Tuning a nanobody against a Brevundimonas DUF6916 protein

The starting design was a 123-residue nanobody (VHH) modelled against a DUF6916 domain-containing protein from an unclassified Brevundimonas. Every structure and binding effect described here was computed, not measured.

Target sequence: MSVESPPMLLQAYHFTPFAGRQWLVDTQPKAITIQLDEVENLRGGMPGGRDPFVLIFSTPWDTLLVEGHYLMRPGQDAEAVSIHLIPTQTAPGPRRKYHAVFN

Starting nanobody: QVQLVESGGGLVQAGGSLRLSCAASGFTSSINYMGWYRQAPGKEREFVAAISIRSGSTYYADSVKGRFTISRDNAKNTVYLQMNSLKPEDTAVYYCAVGSGLIRLTGDWGDYWGQGTQVTVSS

Predicted complex (target, then binder):
């Protein structure tokens, strides 16, 4: 107990309740919102490890987050989670899409 | 302290080409992209192009896709903007910028900016 536990391994079910909801991204000078569109389960997890999944986020077209790690939270009072966002290549449209892969 | 020095602007006829350069120094550990914005008289500053320092991924405003190419010399912390098929509406002051990762298509957001270089495209 005197040793800090390792960070909890994030699972798809930690995010499923927030599908379709907005998250905050800690950006400067103020936070922006991003929408969690979908939690997609993948096949091929390691025994004893995490079942792999992908989070699909989106922003309005006028907002771009370059590939990187972002502190994100499902509400103002929630703890932040570090999420690696990778913009997907898309034709212009209503929203920009991003994938976060957890394998 | 971040320092950005633009060069390569000038006067060019429509249909012509220019290559802008930006030499950067004094980066903090929080800087994740280099890029270009532009501002025409009486208009807001708008995003043109960016390149991720980490991955080399490139990003373009819709108005310049297919005509402009951003590239980076990794060894020199220098970013280039090759501008082809120039139009009079490309006339603006072009600003080199670096920042942490959030890009708005218009407006200013906590980024570091150079003094700018004028590009004038005559019809």
């Amino acid at each position: 107990m005197s040793v800090e536990s390792p960070p909890m391994l994030l699972q798809a079910y930690h995010f499923t309740p927030f599908a379709g909801r907005q998250w905050l991204v800690d950006t400067q000078p103020k936070a922006i919102t991003i929408q969690l569109d979908e939690v997609e389960n993948l096949r091929g997890g390691m025994p004893g490890g995490r079942d792999p999944f992908v989070l699909i986020f989106s922003t309005p077209w006028d907002t771009l987050l370059v590939e990187g790690h972002y502190l994100m939270r499902p509400g103002q009072d929630a703890e932040a989670v570090s999420i690696h966002l990778i913009p997907t290549q898309t034709a212009p449209g209503p929203r920009r899409k991003y994938h976060a892969v957890f394998n | 302290q971040v320092q950005l020095v633009e060069s390569g602007g000038g006067l060019v006829q429509a249909g012509g080409s220019l290559r802008l350069s930006c030499a950067a120094s004094g980066f903090t550990s929080s800087i994740n992209y280099m890029g270009w914005y532009r501002q025409a008289p009486g208009k807001e500053r708008e995003f043109v192009a960016a390149i991720s320092i980490r991955s080399g991924s490139t990003y373009y405003a819709d108005s310049v896709k297919g005509r402009f190419t951003i590239s980076r010399d990794n060894a020199k912390n220098t970013v280039y903007l090759q501008m082809n098929s120039l139009k009079p509406e490309d006339t603006a002051v072009y600003y080199c910028a670096v920042g942490s990762g959030l890009i708005r298509l218009t407006g200013d957001w906590g980024d570091y900016w150079g003094q700018g270089t004028q590009v004038t495209v005559s019809s």

Numbering is sequential along each chain and follows no antibody scheme. The binder's CDR3 lay along a target loop, with Gly101, Ile103 and Leu105 making backbone-to-backbone hydrogen bonds to target Val66, Leu64 and Asp62, respectively. Between them, binder Leu102 rested against target Thr27, Ile32 and Leu65, and binder Arg104 hydrogen-bonded to target Thr63. Binder Trp109 lay against target Pro29 and Lys30.

From CDR1, Tyr33 touched target Val66. From CDR2, Tyr59 covered target Leu64, Val66 and Pro87 and hydrogen-bonded to the backbone of target Glu67, a residue that binder Ser55 also engaged.

1. Gly101Ser lowered predicted affinity relative to the starting design. The glycine had paired its backbone with target Val66, and with serine there the nanobody could not be placed reliably. Backbone pairing brings two chains close, so even a small side chain may have been hard to accommodate. The change was dropped.

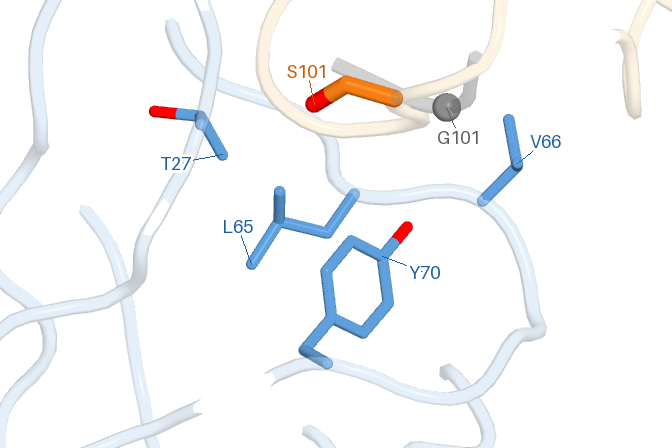
Gly101Ser overlaid on the earlier pose near target Thr27, Leu65, Val66 and Tyr70, with the old side chain gray, the new one orange and target residues blue. Dashes in these pictures mark polar contacts in a single prediction; the description keeps to bonds found in a majority of the models.

2. Arg104Tyr was inferior by the score, so the starting design remained the running best. The arginine had hydrogen-bonded to target Thr63, while the tyrosine variant had no dependable binding geometry. A rigid ring was perhaps a poor substitute for a flexible, positive side chain near target Asp62.

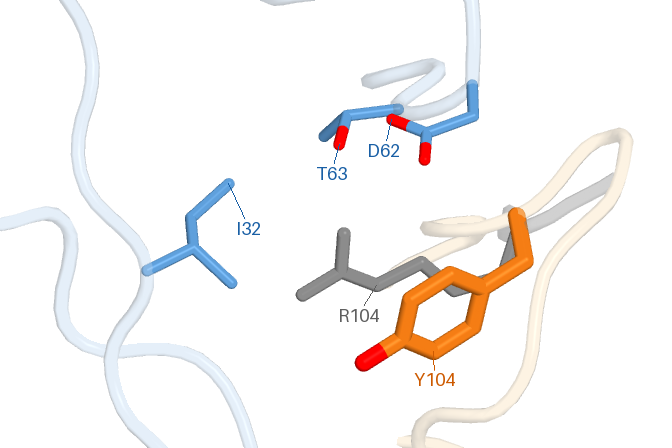
Arg104Tyr beside target Ile32, Asp62 and Thr63.

3. With Gly101Phe, the nanobody was predicted to bind more weakly, and the change was discarded. Its placement became uncertain, leaving the backbone bond to target Val66 in doubt. A small polar side chain and a large aromatic one had now both fared poorly, which suggested that glycine itself mattered.

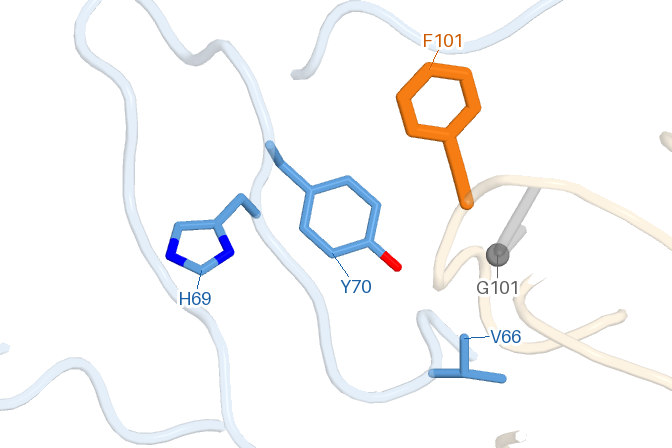
Gly101Phe overlaid on the earlier pose, with target Val66, His69 and Tyr70.

4. Asn32Arg raised predicted affinity and gave a new running best. In CDR1, the asparagine had only grazed target Val66, Glu67 and Gly68. The arginine hydrogen-bonded to the backbone of target His69 and lay against target Tyr70. Reach was the likely advantage, since arginine can stretch along an aromatic ring while donating a hydrogen bond from its tip.

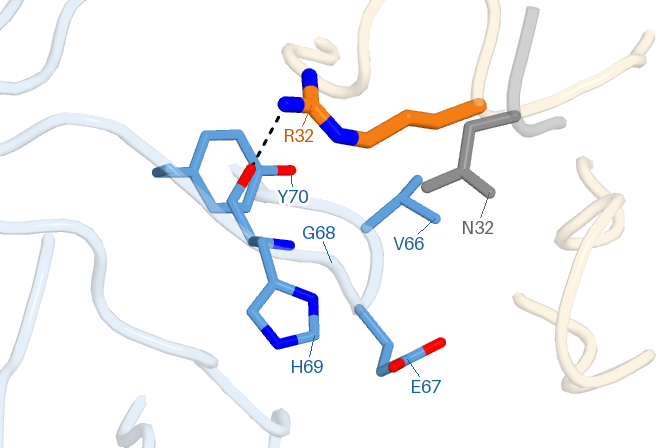
Asn32Arg alongside the target stretch from Val66 to Tyr70.

5. Gly101Met, made on the design now carrying Arg32, caused a large fall in predicted affinity and was not kept. No trustworthy pose replaced the one in which glycine had paired with target Val66. Methionine is unbranched and adaptable, so side-chain flexibility apparently did not solve the problem at this position.

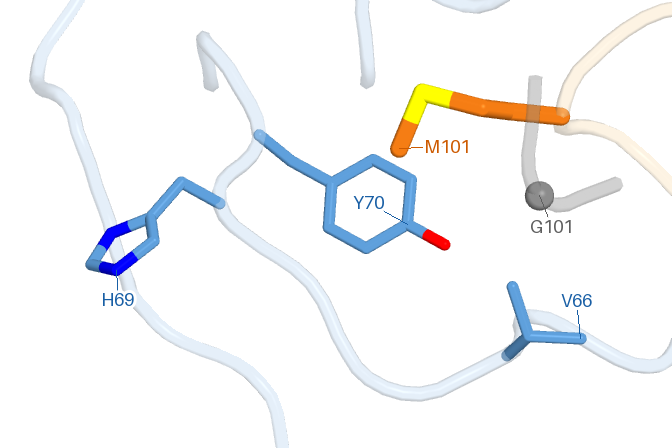
Gly101Met near target Val66, His69 and Tyr70.

6. Arg32Asn + Ile103Trp + Trp109Ile was far inferior by the score and was rejected. Binder Arg32 had engaged target His69 and Tyr70, binder Ile103 had sat against target Leu64 and Val66, and binder Trp109 had touched target Pro29. The variant could not be positioned with confidence. Undoing step 4 probably cost something, and tryptophan may have crowded the paired backbones, but these effects could not be separated.

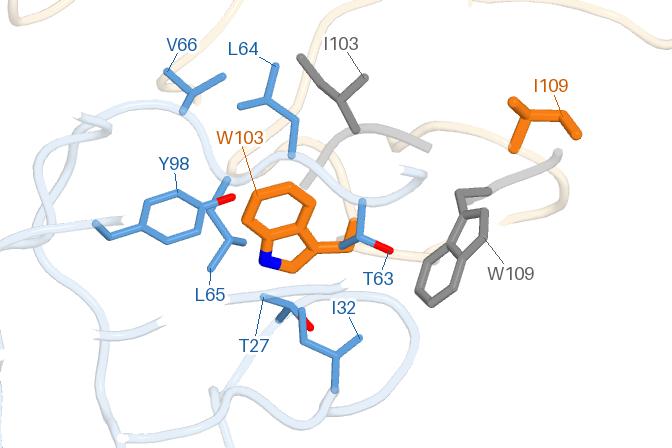
Ile103Trp and Trp109Ile overlaid on the earlier pose, with target Thr27, Ile32, Leu64 and Val66.

7. Predicted affinity fell sharply with Gly101Leu, leaving the running best unchanged. Once again, a pose with a backbone bond to target Val66 gave way to an uncertain one. Taken with serine, phenylalanine and methionine, this suggested either too little room for a side chain or a backbone shape that only glycine adopts easily.

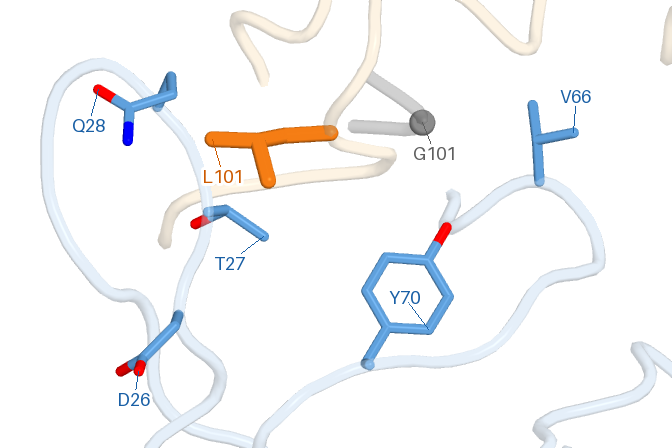
Gly101Leu overlaid on the earlier pose, with target Asp26, Thr27, Gln28, Val66 and Tyr70.

8. Ser52Thr + Tyr59Asn + Leu105Ser was expected to hurt binding badly and was set aside. Binder Ser52 had only brushed target Val66 and Glu67, but binder Tyr59 had covered the target's Leu64, Val66 and Pro87 patch, and binder Leu105 had leaned on target Trp61 and Asp62. No reliable complex emerged. Replacing two packing residues with smaller polar ones plausibly left nonpolar surface uncovered, although no single change could be blamed.

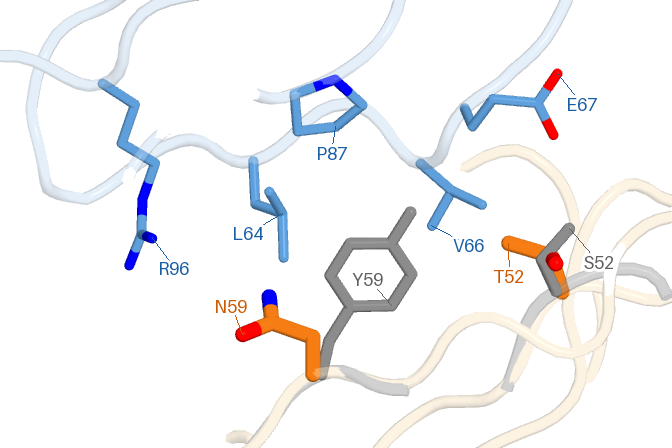
Tyr59Asn and Ser52Thr overlaid on the earlier pose, with target Leu64, Val66, Glu67 and Pro87.

9. With Asp111Leu, the design was predicted to bind more tightly and became the running best. The aspartate, late in CDR3, had made no consistent contact, whereas the leucine settled against target Gln28. Glutamine has a polar tip, but its methylene groups offer a surface that leucine can cover without the cost of desolvating a charge. That may have accounted for the gain.

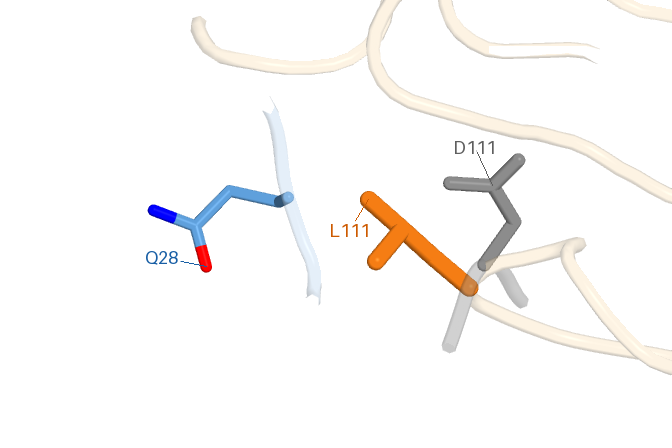
Asp111Leu next to target Gln28.

10. Leu102Val increased predicted affinity and was carried forward with Arg32 and Leu111. The valine touched the same target residues as the leucine (Thr27, Ile32 and Leu65), so its own contacts did not explain the result. Elsewhere, binder Ser100 came to rest on target Gln28, and binder Trp109 reached target Ile32. The shorter side chain may have let the surrounding CDR3 sit closer.

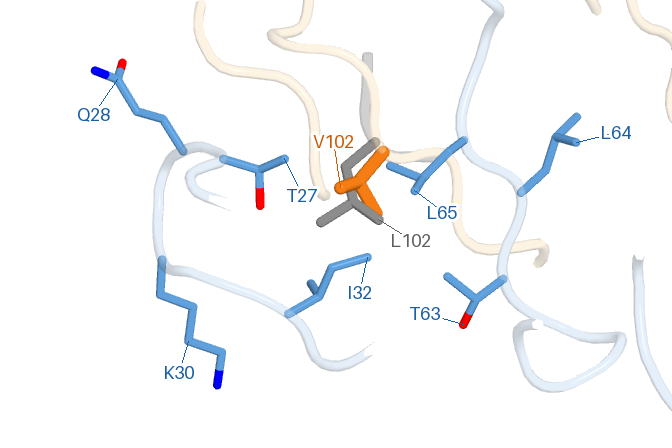
Leu102Val among target Thr27, Gln28, Ile32 and Leu65.

11. Ser52Asn + Ser100His + Gly101Tyr decreased predicted affinity steeply and was dropped. Binder Ser52 had been at the fringe of target Glu67, while binder Ser100 had both touched target Gln28 and hydrogen-bonded to its backbone. The variant's orientation was unresolved. Losing the glycine that paired with target Val66 could have been enough, given the earlier steps, so little could be concluded about the other two changes.

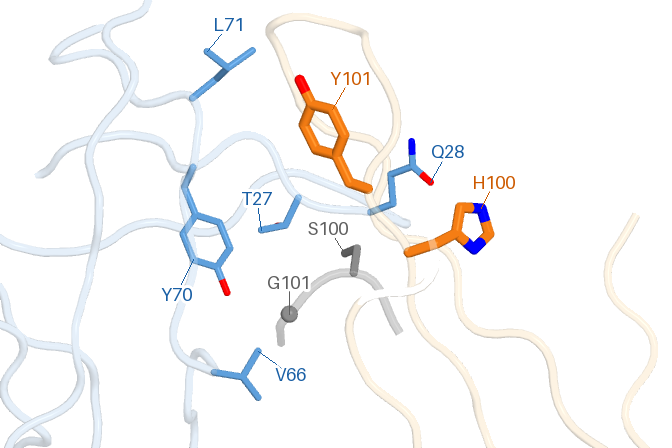
Gly101Tyr and Ser100His overlaid on the earlier pose, with target Thr27, Gln28, Val66 and Tyr70.

12. Trp109Arg left predicted affinity about level, and the running best kept its tryptophan. That ring had lain across target Pro29, Lys30 and Ile32, while the arginine found no lasting partner. Either this packing contributed little or something offset its loss. A large residue touching the target was therefore not necessarily an anchor.

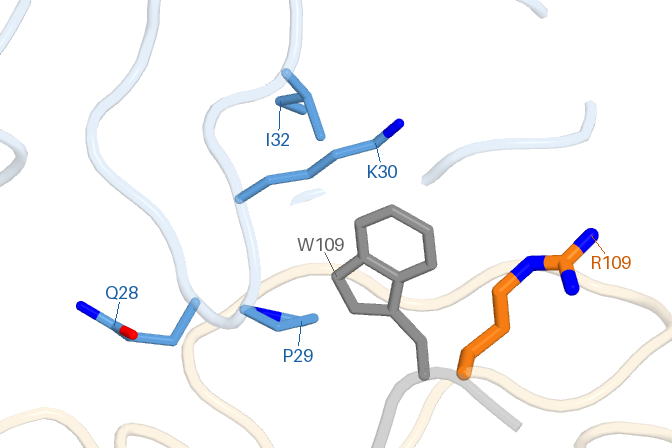
Trp109Arg with target Gln28, Pro29, Lys30 and Ile32.

13. The Tyr33Arg + Tyr59Ile + Leu111Tyr variant was predicted to bind much more weakly and went no further. Both original binder tyrosines had contacted target Val66, with Tyr59 also touching target Leu64 and bonding to the target's Glu67 backbone. Binder Leu111 had rested on target Gln28 and Pro29. The new contacts could not be assigned with confidence. A charge beside a nonpolar patch, the missing Tyr59 hydroxyl and extra bulk at position 111 were all possible causes.

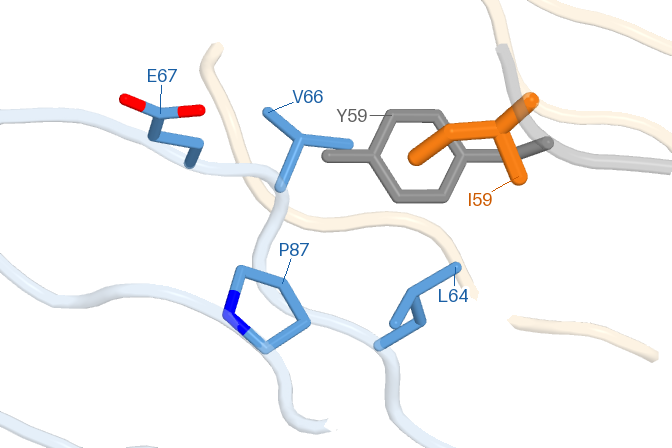
Tyr59Ile facing target Leu64, Val66, Glu67 and Pro87.

14. Arg104Trp was far inferior by the score, so the arginine stayed. It had both lain against target Thr63 and hydrogen-bonded to it, whereas the tryptophan variant lacked a convincing pose. As with tyrosine in step 2, an aromatic side chain seemed unable to replace arginine's flexibility, charge or hydrogen-bonding geometry.

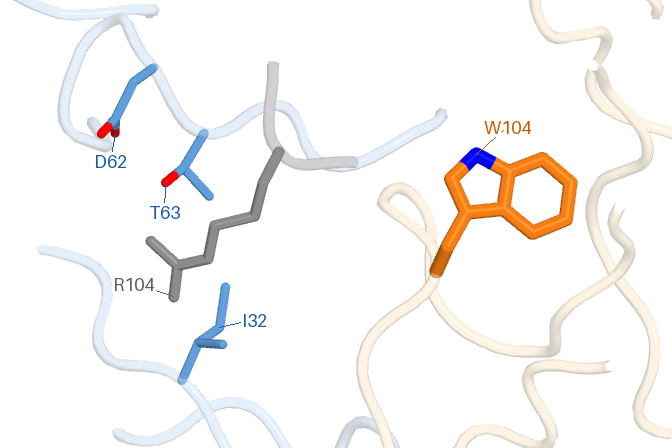
Arg104Trp overlaid on the earlier pose, with target Ile32, Asp62 and Thr63.

15. With Arg54Ser + Leu105Arg + Trp109Arg, predicted affinity rose, and all three changes entered the running best. In CDR2, Arg54 had had no stable partner, but Ser54 hydrogen-bonded to target Glu67. Binder Ser52 gained bonds to that glutamate's side chain and backbone, and the backbone of binder Ser55 bonded to it too. Meanwhile, CDR3 gave up contacts: position 105 lost its backbone bond and packing with target Asp62 and only skimmed it, Arg109 made no steady contact, and Val102 left target Leu65. Since Trp109Arg alone had been neutral, the network around Glu67 was a plausible source of the gain, but neither Arg54Ser nor Leu105Arg was tested separately.

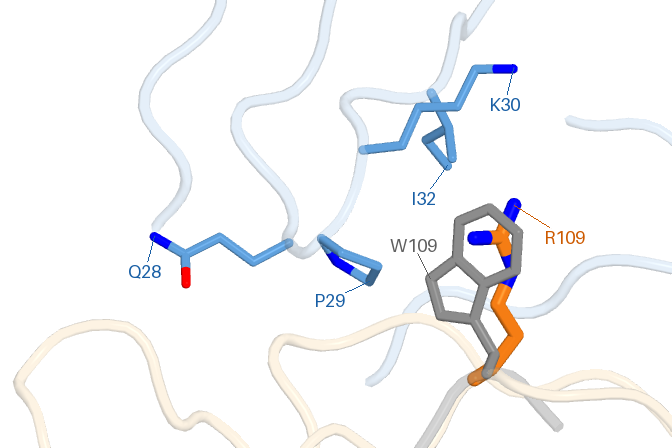
The Trp109Arg change from this step, near target Gln28, Pro29, Lys30 and Ile32.

16. Arg32Asn produced a large decrease in predicted affinity, and the arginine was retained. The asparagine lost the hydrogen bond to the target's His69 backbone and scarcely reached target Tyr70. CDR2 was affected too: binder Ser52, Ser54 and the Ser55 backbone lost bonds to target Glu67, although binder Ser57 gained one. This reversal supported step 4 and suggested that Arg32 also helped hold CDR2 in position.

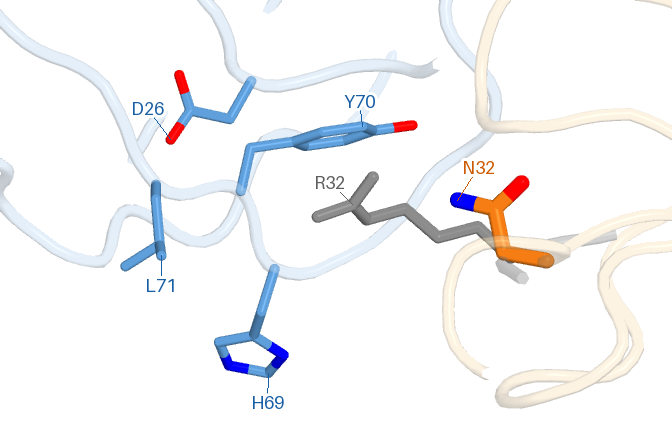
Arg32Asn near target Asp26, His69, Tyr70 and Leu71.

The best design overall came from step 15 and carried Asn32Arg + Arg54Ser + Leu102Val + Leu105Arg + Trp109Arg + Asp111Leu. It was predicted to bind far more tightly than the starting design, with a confidently modelled interface.

Final nanobody: QVQLVESGGGLVQAGGSLRLSCAASGFTSSIRYMGWYRQAPGKEREFVAAISISSGSTYYADSVKGRFTISRDNAKNTVYLQMNSLKPEDTAVYYCAVGSGVIRRTGDRGLYWGQGTQVTVSS

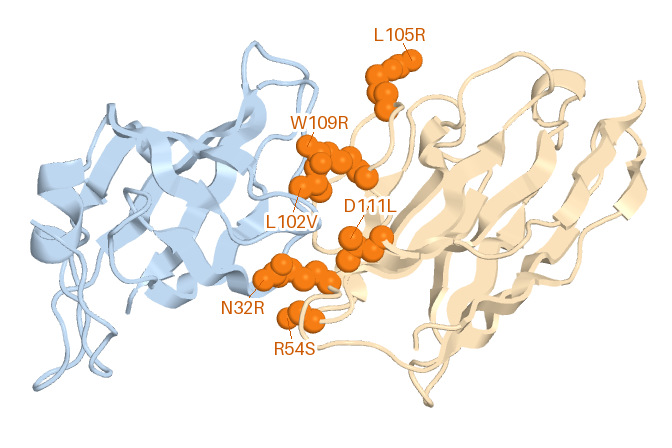
The whole final complex, with the target pale blue, the binder pale orange and side chains that differ from the start as orange spheres.

Against this target, the predictions favored a CDR3 that paired its backbone with target Val66 and Leu64 through Gly101 and Ile103. Beside that pairing, they preferred compact valine to leucine at binder position 102, and arginine to aromatics at 104, facing target Thr63. Target Gln28 was met by binder Ser100 and by a nonpolar leucine at 111, which outperformed aspartate.

Outside CDR3, they favored the long arginine at binder position 32, reaching target His69 and Tyr70. The best design also kept binder Tyr33 and Tyr59 over the nonpolar patch around target Val66, and offered target Glu67 small hydrogen-bond donors at binder positions 52, 54 and 55. Support for those tyrosines and serines, as for Ser100 and Ile103, came only from contacts and combined changes.

The clearest things to avoid in the binder were a side chain at 101, an aromatic ring at 104 and a return to asparagine at 32. Binder positions 105 and 109 appeared more forgiving, since the best design made little use of either.